Nanobody edits against an acidic, aromatic site on a sulfurtransferase

This site on a Pseudomonadota sulfurtransferase mixes exposed aromatic rings with many carboxylates. A binder has to cover the rings without stripping water from charges that it cannot pair. All structures and binding outcomes here are model predictions, not measurements.

Target: MVPGRGRGVETVSDESSQLYVAGEPISLDAEGFLVDREHWFPEVAEALADRDGVQLGEDHWWLIEFVRDHHARYGNPPLMRVVVAEYRKRRPDSRGSRDLYRLFPDGPVREACRYGGLPKPDWCI

Starting nanobody: EVQLVESGGGLVQTGGSLRLSCTASGSIFDLLYMGWYRQVPGTQYELVAGIMRSGRKVYEDSVKGRFTISRDNAKNTLYLQMNSLKPEDTGMYYCAGMETIPFKRSWGQGTQVTVSS

The predicted pose of the binder on its target:
Amino acid sequence: MVPGRGRGVETVSDESSQLYVAGEPISLDAEGFLVDREHWFPEVAEALADRDGVQLGEDHWWLIEFVRDHHARYGNPPLMRVVVAEYRKRRPDSRGSRDLYRLFPDGPVREACRYGGLPKPDWCI
Amino acid sequence: EVQLVESGGGLVQTGGSLRLSCTASGSIFDLLYMGWYRQVPGTQYELVAGIMRSGRKVYEDSVKGRFTISRDNAKNTLYLQMNSLKPEDTGMYYCAGMETIPFKRSWGQGTQVTVSS
């Protein structure tokens, strides 16, 4: 994430906070990641994206589920090159990483993990 | 594509009970998430209760302790047991399921719940 601007703004890196989804308090860290992954359900992803002004579409959900499945199997997020390869199988005419960054400007793997209730990827700082 | 059909709605007095059923055209075991949603005329849809493939359940605050979501994989059916009903529970209740391949949310056509007096 690029620091700083926004506003009107944005980022300012922020406080730990709570997000309320269906009346469930969802605790977030300062970067907007879930503190407790067991509290995630699909409406949490939609609420997080709404805060960013993003409406989750079919391709967003595909990547969110891809990173969730990968984490469940291997304990870590997928490498970007793996994501691009799988995305091209689904979208053969895609421009690969360019289309993924259009969907998730602040980083496809990072933001898919964040919306998916997963830990921040280690290499994504 | 999964097709979902709700049933069990009706008219009931305050304090009464209803059990909603949602029968799927295919296995619900493959669904990531299923949920019950409701809409009071003139409002947005709201999640009432959801159940993850893992079995974890989520309830909207106003229904906690009164409603129970469950599923029977052998019958491909999602249930919502609704106890201690209040007039503010009145609305159209929809079943929804989230598939993963392709990733999409499928909706039923709804069943009306009306809680009187």

Both chains are numbered sequentially, without an antibody numbering scheme. Initially, the binder's Y33, M52 and V58 cover the target's W40–P42 stretch, and its F103 rests on target W61. Binder Y33, Y37 and R105 engage target E43, while binder R56 hydrogen-bonds to the backbone of target E38 and W40. Every edit is to the binder, and each candidate is made from and compared with the running best, at first the starting design.

(1) Y33D/F103Y, in CDR1 and CDR3, is predicted to impair binding severely. The model cannot place this candidate reliably. Aspartate removes the ring covering target F41 and P42 and could repel E43, although the edits' effects cannot be separated.

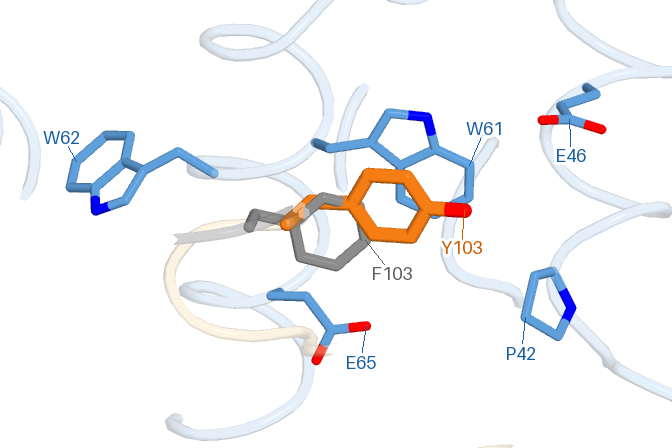
F103Y overlaid on the earlier pose near target W61, W62 and E65, with the old side chain gray, the new one orange and target residues blue. Each close-up shows one of several predicted models, with close polar atoms joined by dashes; the text goes by what most predictions agree on, which may be fewer bonds.

(2) M52Y/R56K/F103Y is expected to be a much weaker binder, with no dependable pose. In CDR2, tyrosine may crowd target W40 and F41 where flexible methionine fits, and lysine may not reproduce arginine's backbone hydrogen bonds. Neither explanation is tested alone.

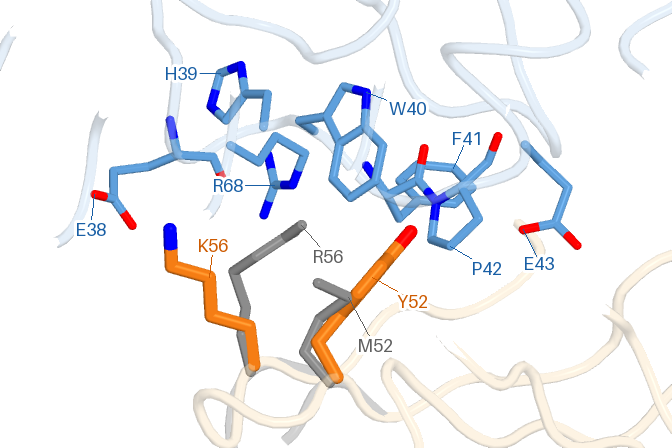
R56K and M52Y overlaid on the earlier pose near target E38–E43 and R68.

(3) Y33K/R56Y/R105G, spanning all three CDRs, is predicted to be deleterious, and its placement is uncertain. It replaces the ring on target F41, the arginine at the E38–W40 backbone and the charge paired with E43 and E46, so the cause is ambiguous.

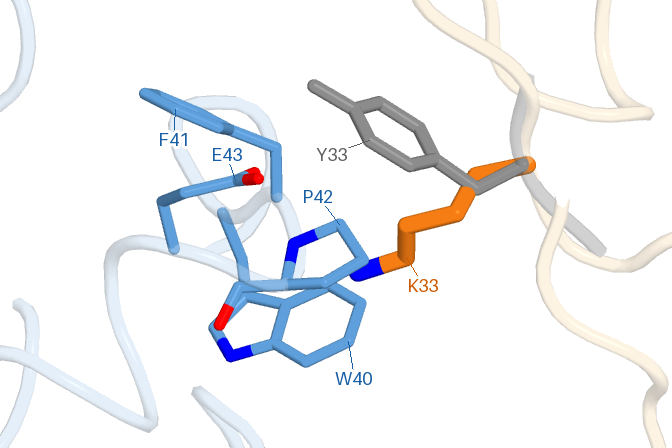
Y33K overlaid on the earlier pose beside target W40–E43.

(4) F103Y alone is predicted to impair binding. Tyrosine adds only a hydroxyl to the ring that lies on target W61, yet no reliable pose emerges to explain the loss.

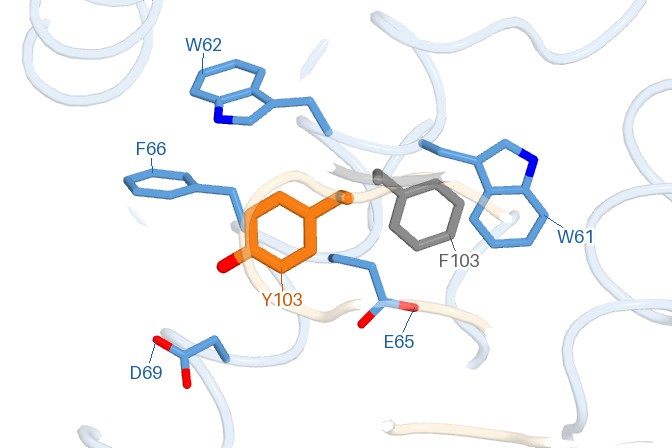
F103Y near target W61, W62, E65, F66 and D69.

(5) L32T/V58I/Y59Q, in CDR1 and CDR2, is predicted to be neutral. I58 keeps valine's contact with target F41 but not E24, while T32 and Q59 contribute little. The pose shifts, and binder R56 pairs with target E24 as binder Y33 leaves E43, so gains may offset losses.

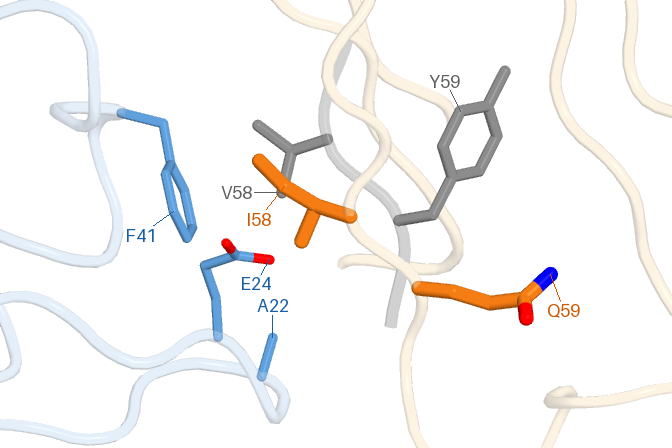
V58I and Y59Q near target A22, E24 and F41.

(6) T100V in CDR3 is expected to give a weaker binder. Threonine only grazes target E65, and the valine variant has no trustworthy pose. A hydroxyl may suit the neighboring carboxylate better than a methyl group of similar size.

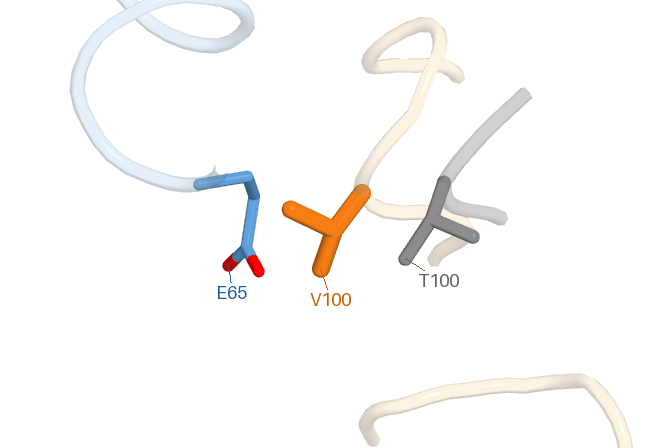
T100V overlaid on the earlier pose beside target E65.

(7) F29S/L32F/S54D, in CDR1 and CDR2, is predicted to improve binding and becomes the running best. Where leucine merely brushes target E65, F32 packs against both E65 and P42, and binder F103 gains target W62. Positions 29 and 54 make no lasting contact before or after. The broader ring is a plausible cause, but it is not isolated.

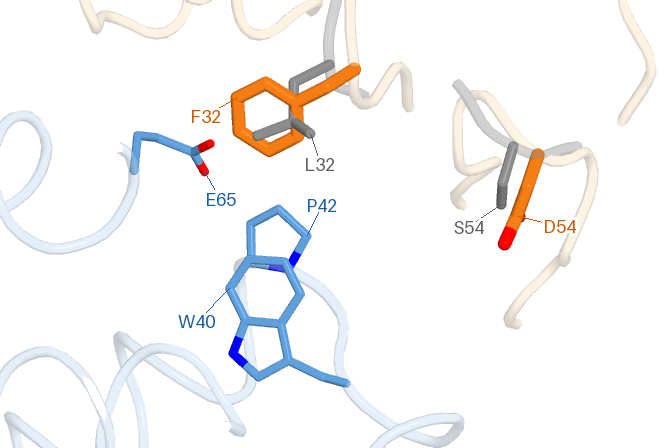
L32F and S54D with target W40, P42 and E65.

(8) F103Y, on this new background, is predicted to be neutral and is not kept. Either ring lies against target W61, W62 and E65. The contrast with candidate 4 suggests that tolerance of the hydroxyl depends on the surrounding interface.

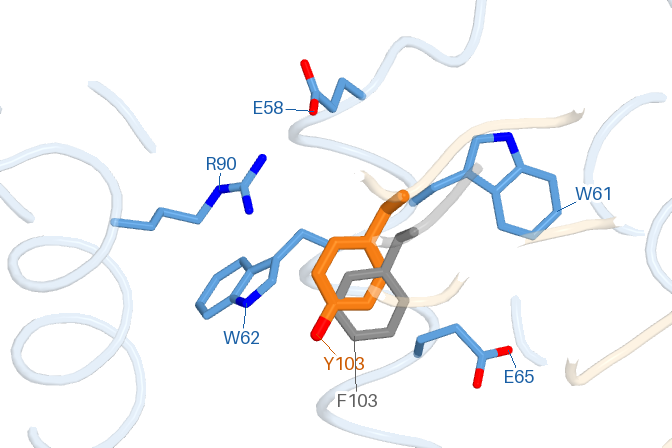
F103Y among target E58, W61, W62, E65 and R90.

(9) With I101P in CDR3, the nanobody is expected to be a stronger binder, and the edit is carried forward. Neither residue touches the target consistently, so contacts do not explain the gain. Proline next to the existing P102 may stiffen the loop that presents F103.

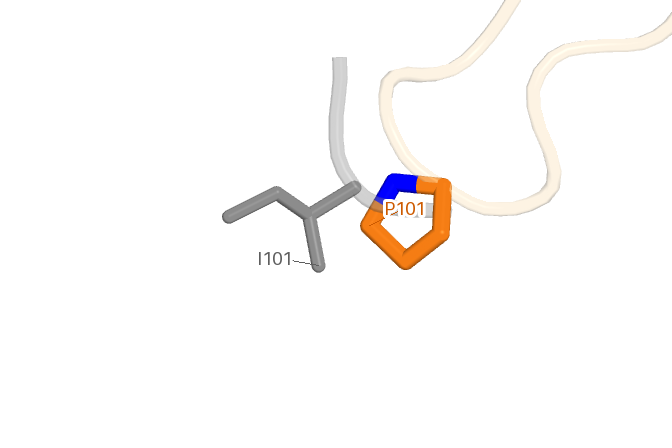
I101P, with no target residue close enough to be drawn.

(10) V58T in CDR2 is predicted to be deleterious. Threonine still meets target F41, but substitutes a hydroxyl for a methyl group, probably a poorer match to that ring. Binder R56 also comes close to the like-charged target R68, while binder F32 adds packing on W40 and P42.

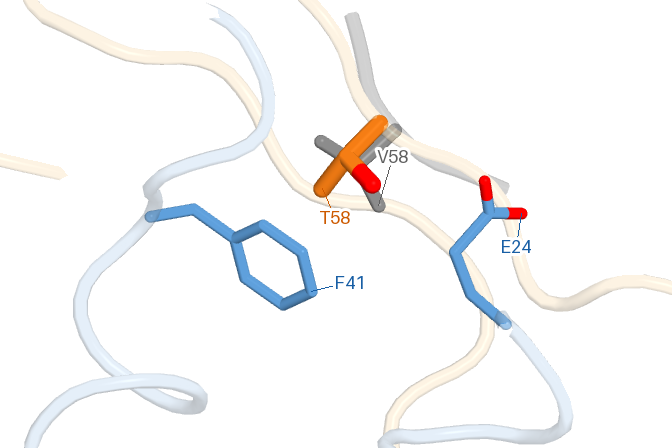
V58T beside target E24 and F41.

(11) R56S/F103Y is predicted to improve binding greatly, and the pair enters the running best. Serine gives up arginine's hydrogen bonds to the target's E38 and W40 backbone and only skims R68. In a shifted pose, Y103 adds target E58 and hydrogen-bonds to E65, while binder F32 gains W40 and W61. Binder Y33 trades E43 for F41. Removing a long cation near target R68 may allow this more aromatic fit.

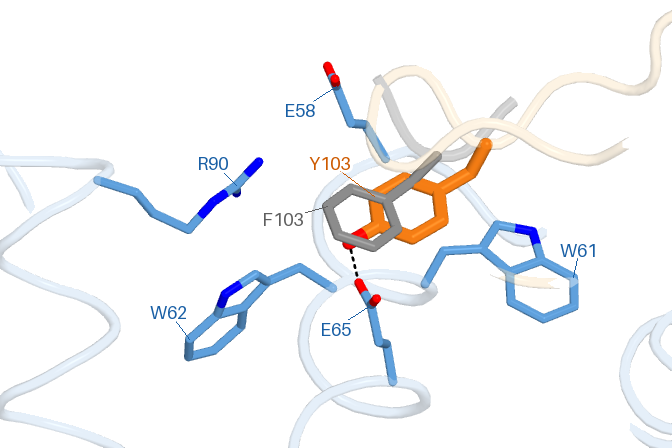
F103Y with target E58, W61, W62, E65 and R90.

(12) The reversal Y103F leaves predicted binding essentially unchanged, and tyrosine stays. Phenylalanine keeps the packing on target E58, W61, W62 and E65 without the hydrogen bond. Because this candidate differs from candidate 9 only by R56S, that edit appears to account for the preceding gain.

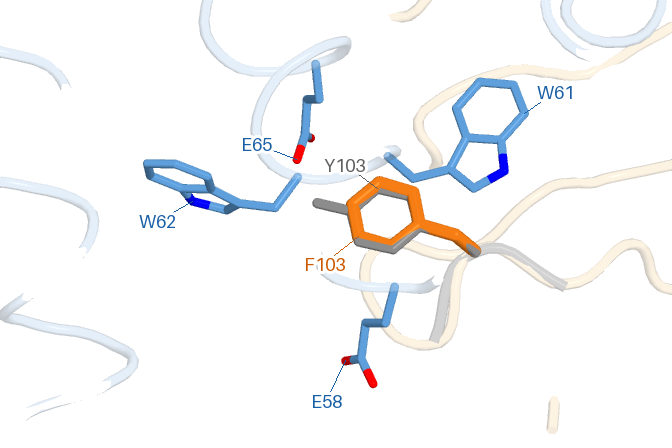
Y103F against target E58, W61, W62 and E65.

(13) V58Y is expected to make a weaker binder. Tyrosine retains target H39 and F41 and adds hydrogen bonds to E24 and H39, but binder T100 loses its packing on E65. The large ring may disturb the fit elsewhere. Together with V58T, this suggests a preference for a compact nonpolar side chain.

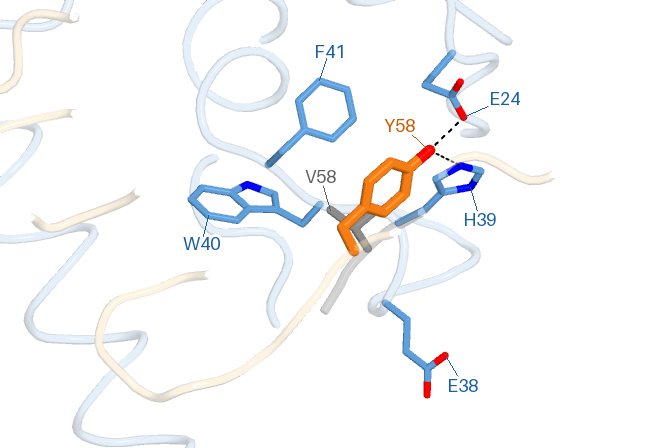
V58Y near target E24 and E38–F41.

(14) R53V/M98V/Y103N, in CDR2 and CDR3, is predicted to impair binding. R53's salt bridges to target E65 and D69 disappear, as do M98's packing on P42 and W61 and Y103's contacts around W61 and W62. None of the shorter replacements holds a stable contact, and their individual costs are unresolved.

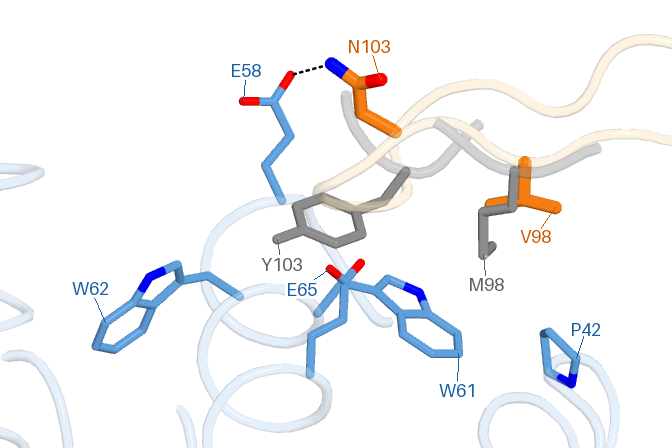
Y103N and M98V near target P42, E58, W61, W62 and E65.

(15) For P102A/Y103F in CDR3, the predicted effect is neutral. Alanine, like proline, hardly reaches target E58, and F103 still covers W61, W62 and E65. Binder R53 releases D69 and binder T100 releases E65, suggesting that these polar contacts are individually less important than their chemistry implies.

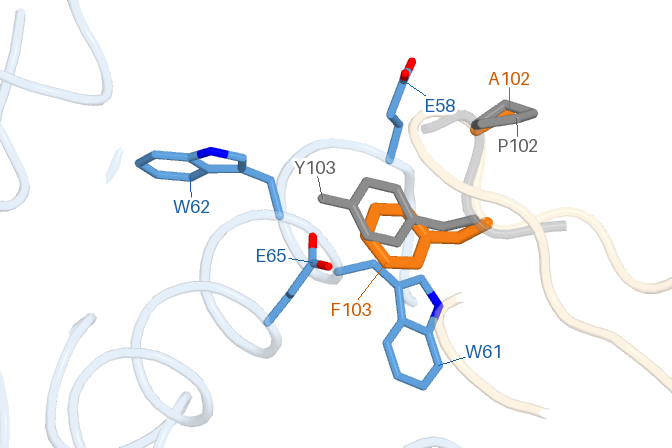
Y103F and P102A near target E58, W61, W62 and E65.

(16) Y33W/R105Y is predicted to be deleterious. W33 stays on target F41 and P42, while Y105 replaces the salt bridges to E43 and E46 with a hydrogen bond to E43. Binder V58 loses H39 and F41. Added bulk may unseat that part of the interface, though neither edit is isolated.

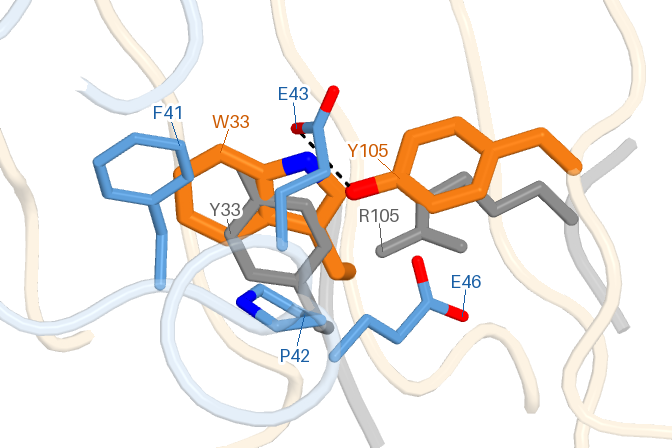
R105Y and Y33W beside target F41, P42, E43 and E46.

(17) R105K in CDR3 is expected to bind about as well as the running best. Lysine keeps the salt bridge to target E43 but not E46, so arginine's wider reach appears unnecessary.

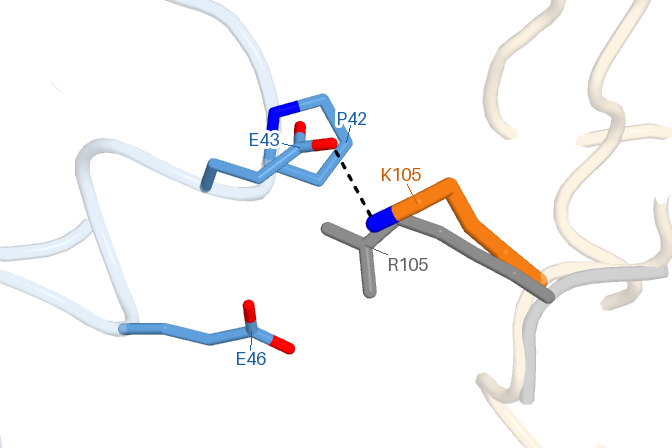
R105K near target P42, E43 and E46.

(18) P102L/R105S is also predicted to be neutral. L102 packs on target E58, whereas S105 abandons E43 and E46. Either the new packing compensates or those salt bridges contribute little, perhaps because the carboxylates are equally well served by water.

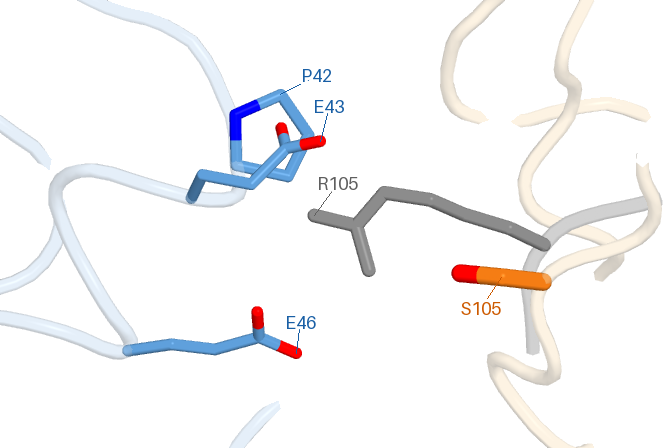
R105S near target P42, E43 and E46.

The best design overall is candidate 11, which carries F29S/L32F/S54D/R56S/I101P/F103Y. It has a confidently modelled interface and is expected to be a much stronger binder than the start.

Final nanobody: EVQLVESGGGLVQTGGSLRLSCTASGSISDLFYMGWYRQVPGTQYELVAGIMRDGSKVYEDSVKGRFTISRDNAKNTLYLQMNSLKPEDTGMYYCAGMETPPYKRSWGQGTQVTVSS

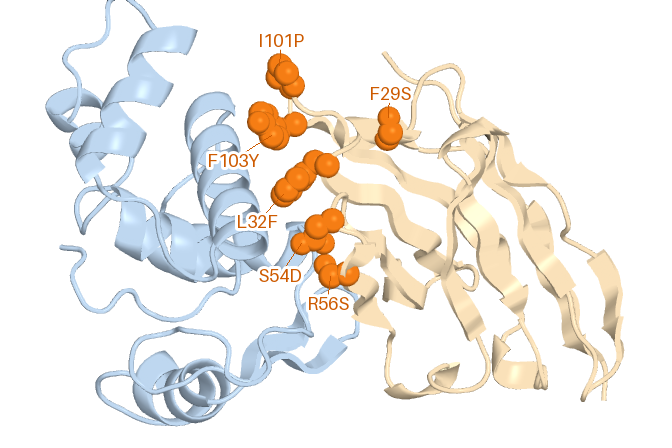
The final complex, with the target pale blue, the binder pale orange and side chains that differ from the start as orange spheres.

The predictions favor a binder that covers the target's W40, F41, P42, W61 and W62 with aromatic and nonpolar side chains. Binder F32 spans W40 and W61, Y33 lies on F41 and P42, and either phenylalanine or tyrosine serves at position 103. M52 and M98 complete this surface, though neither is tested alone. Position 58 favors a compact hydrophobe on target F41, position 56 favors small, uncharged serine over arginine, and position 101 favors proline, possibly for loop shape.

Around this core, binder R53 pairs with target E65 and D69, T100 offers a hydroxyl to E65, and Y37 and R105 meet E43. Position 105 accepts lysine, and serine alongside P102L. The predictions argue against threonine or tyrosine at 58, valine at 100 and, on evidence from combined edits only, a charge at 33 or shortening 53, 98 and 103 together. Extra hydrogen bonds alone are a poor guide to predicted binding at this site.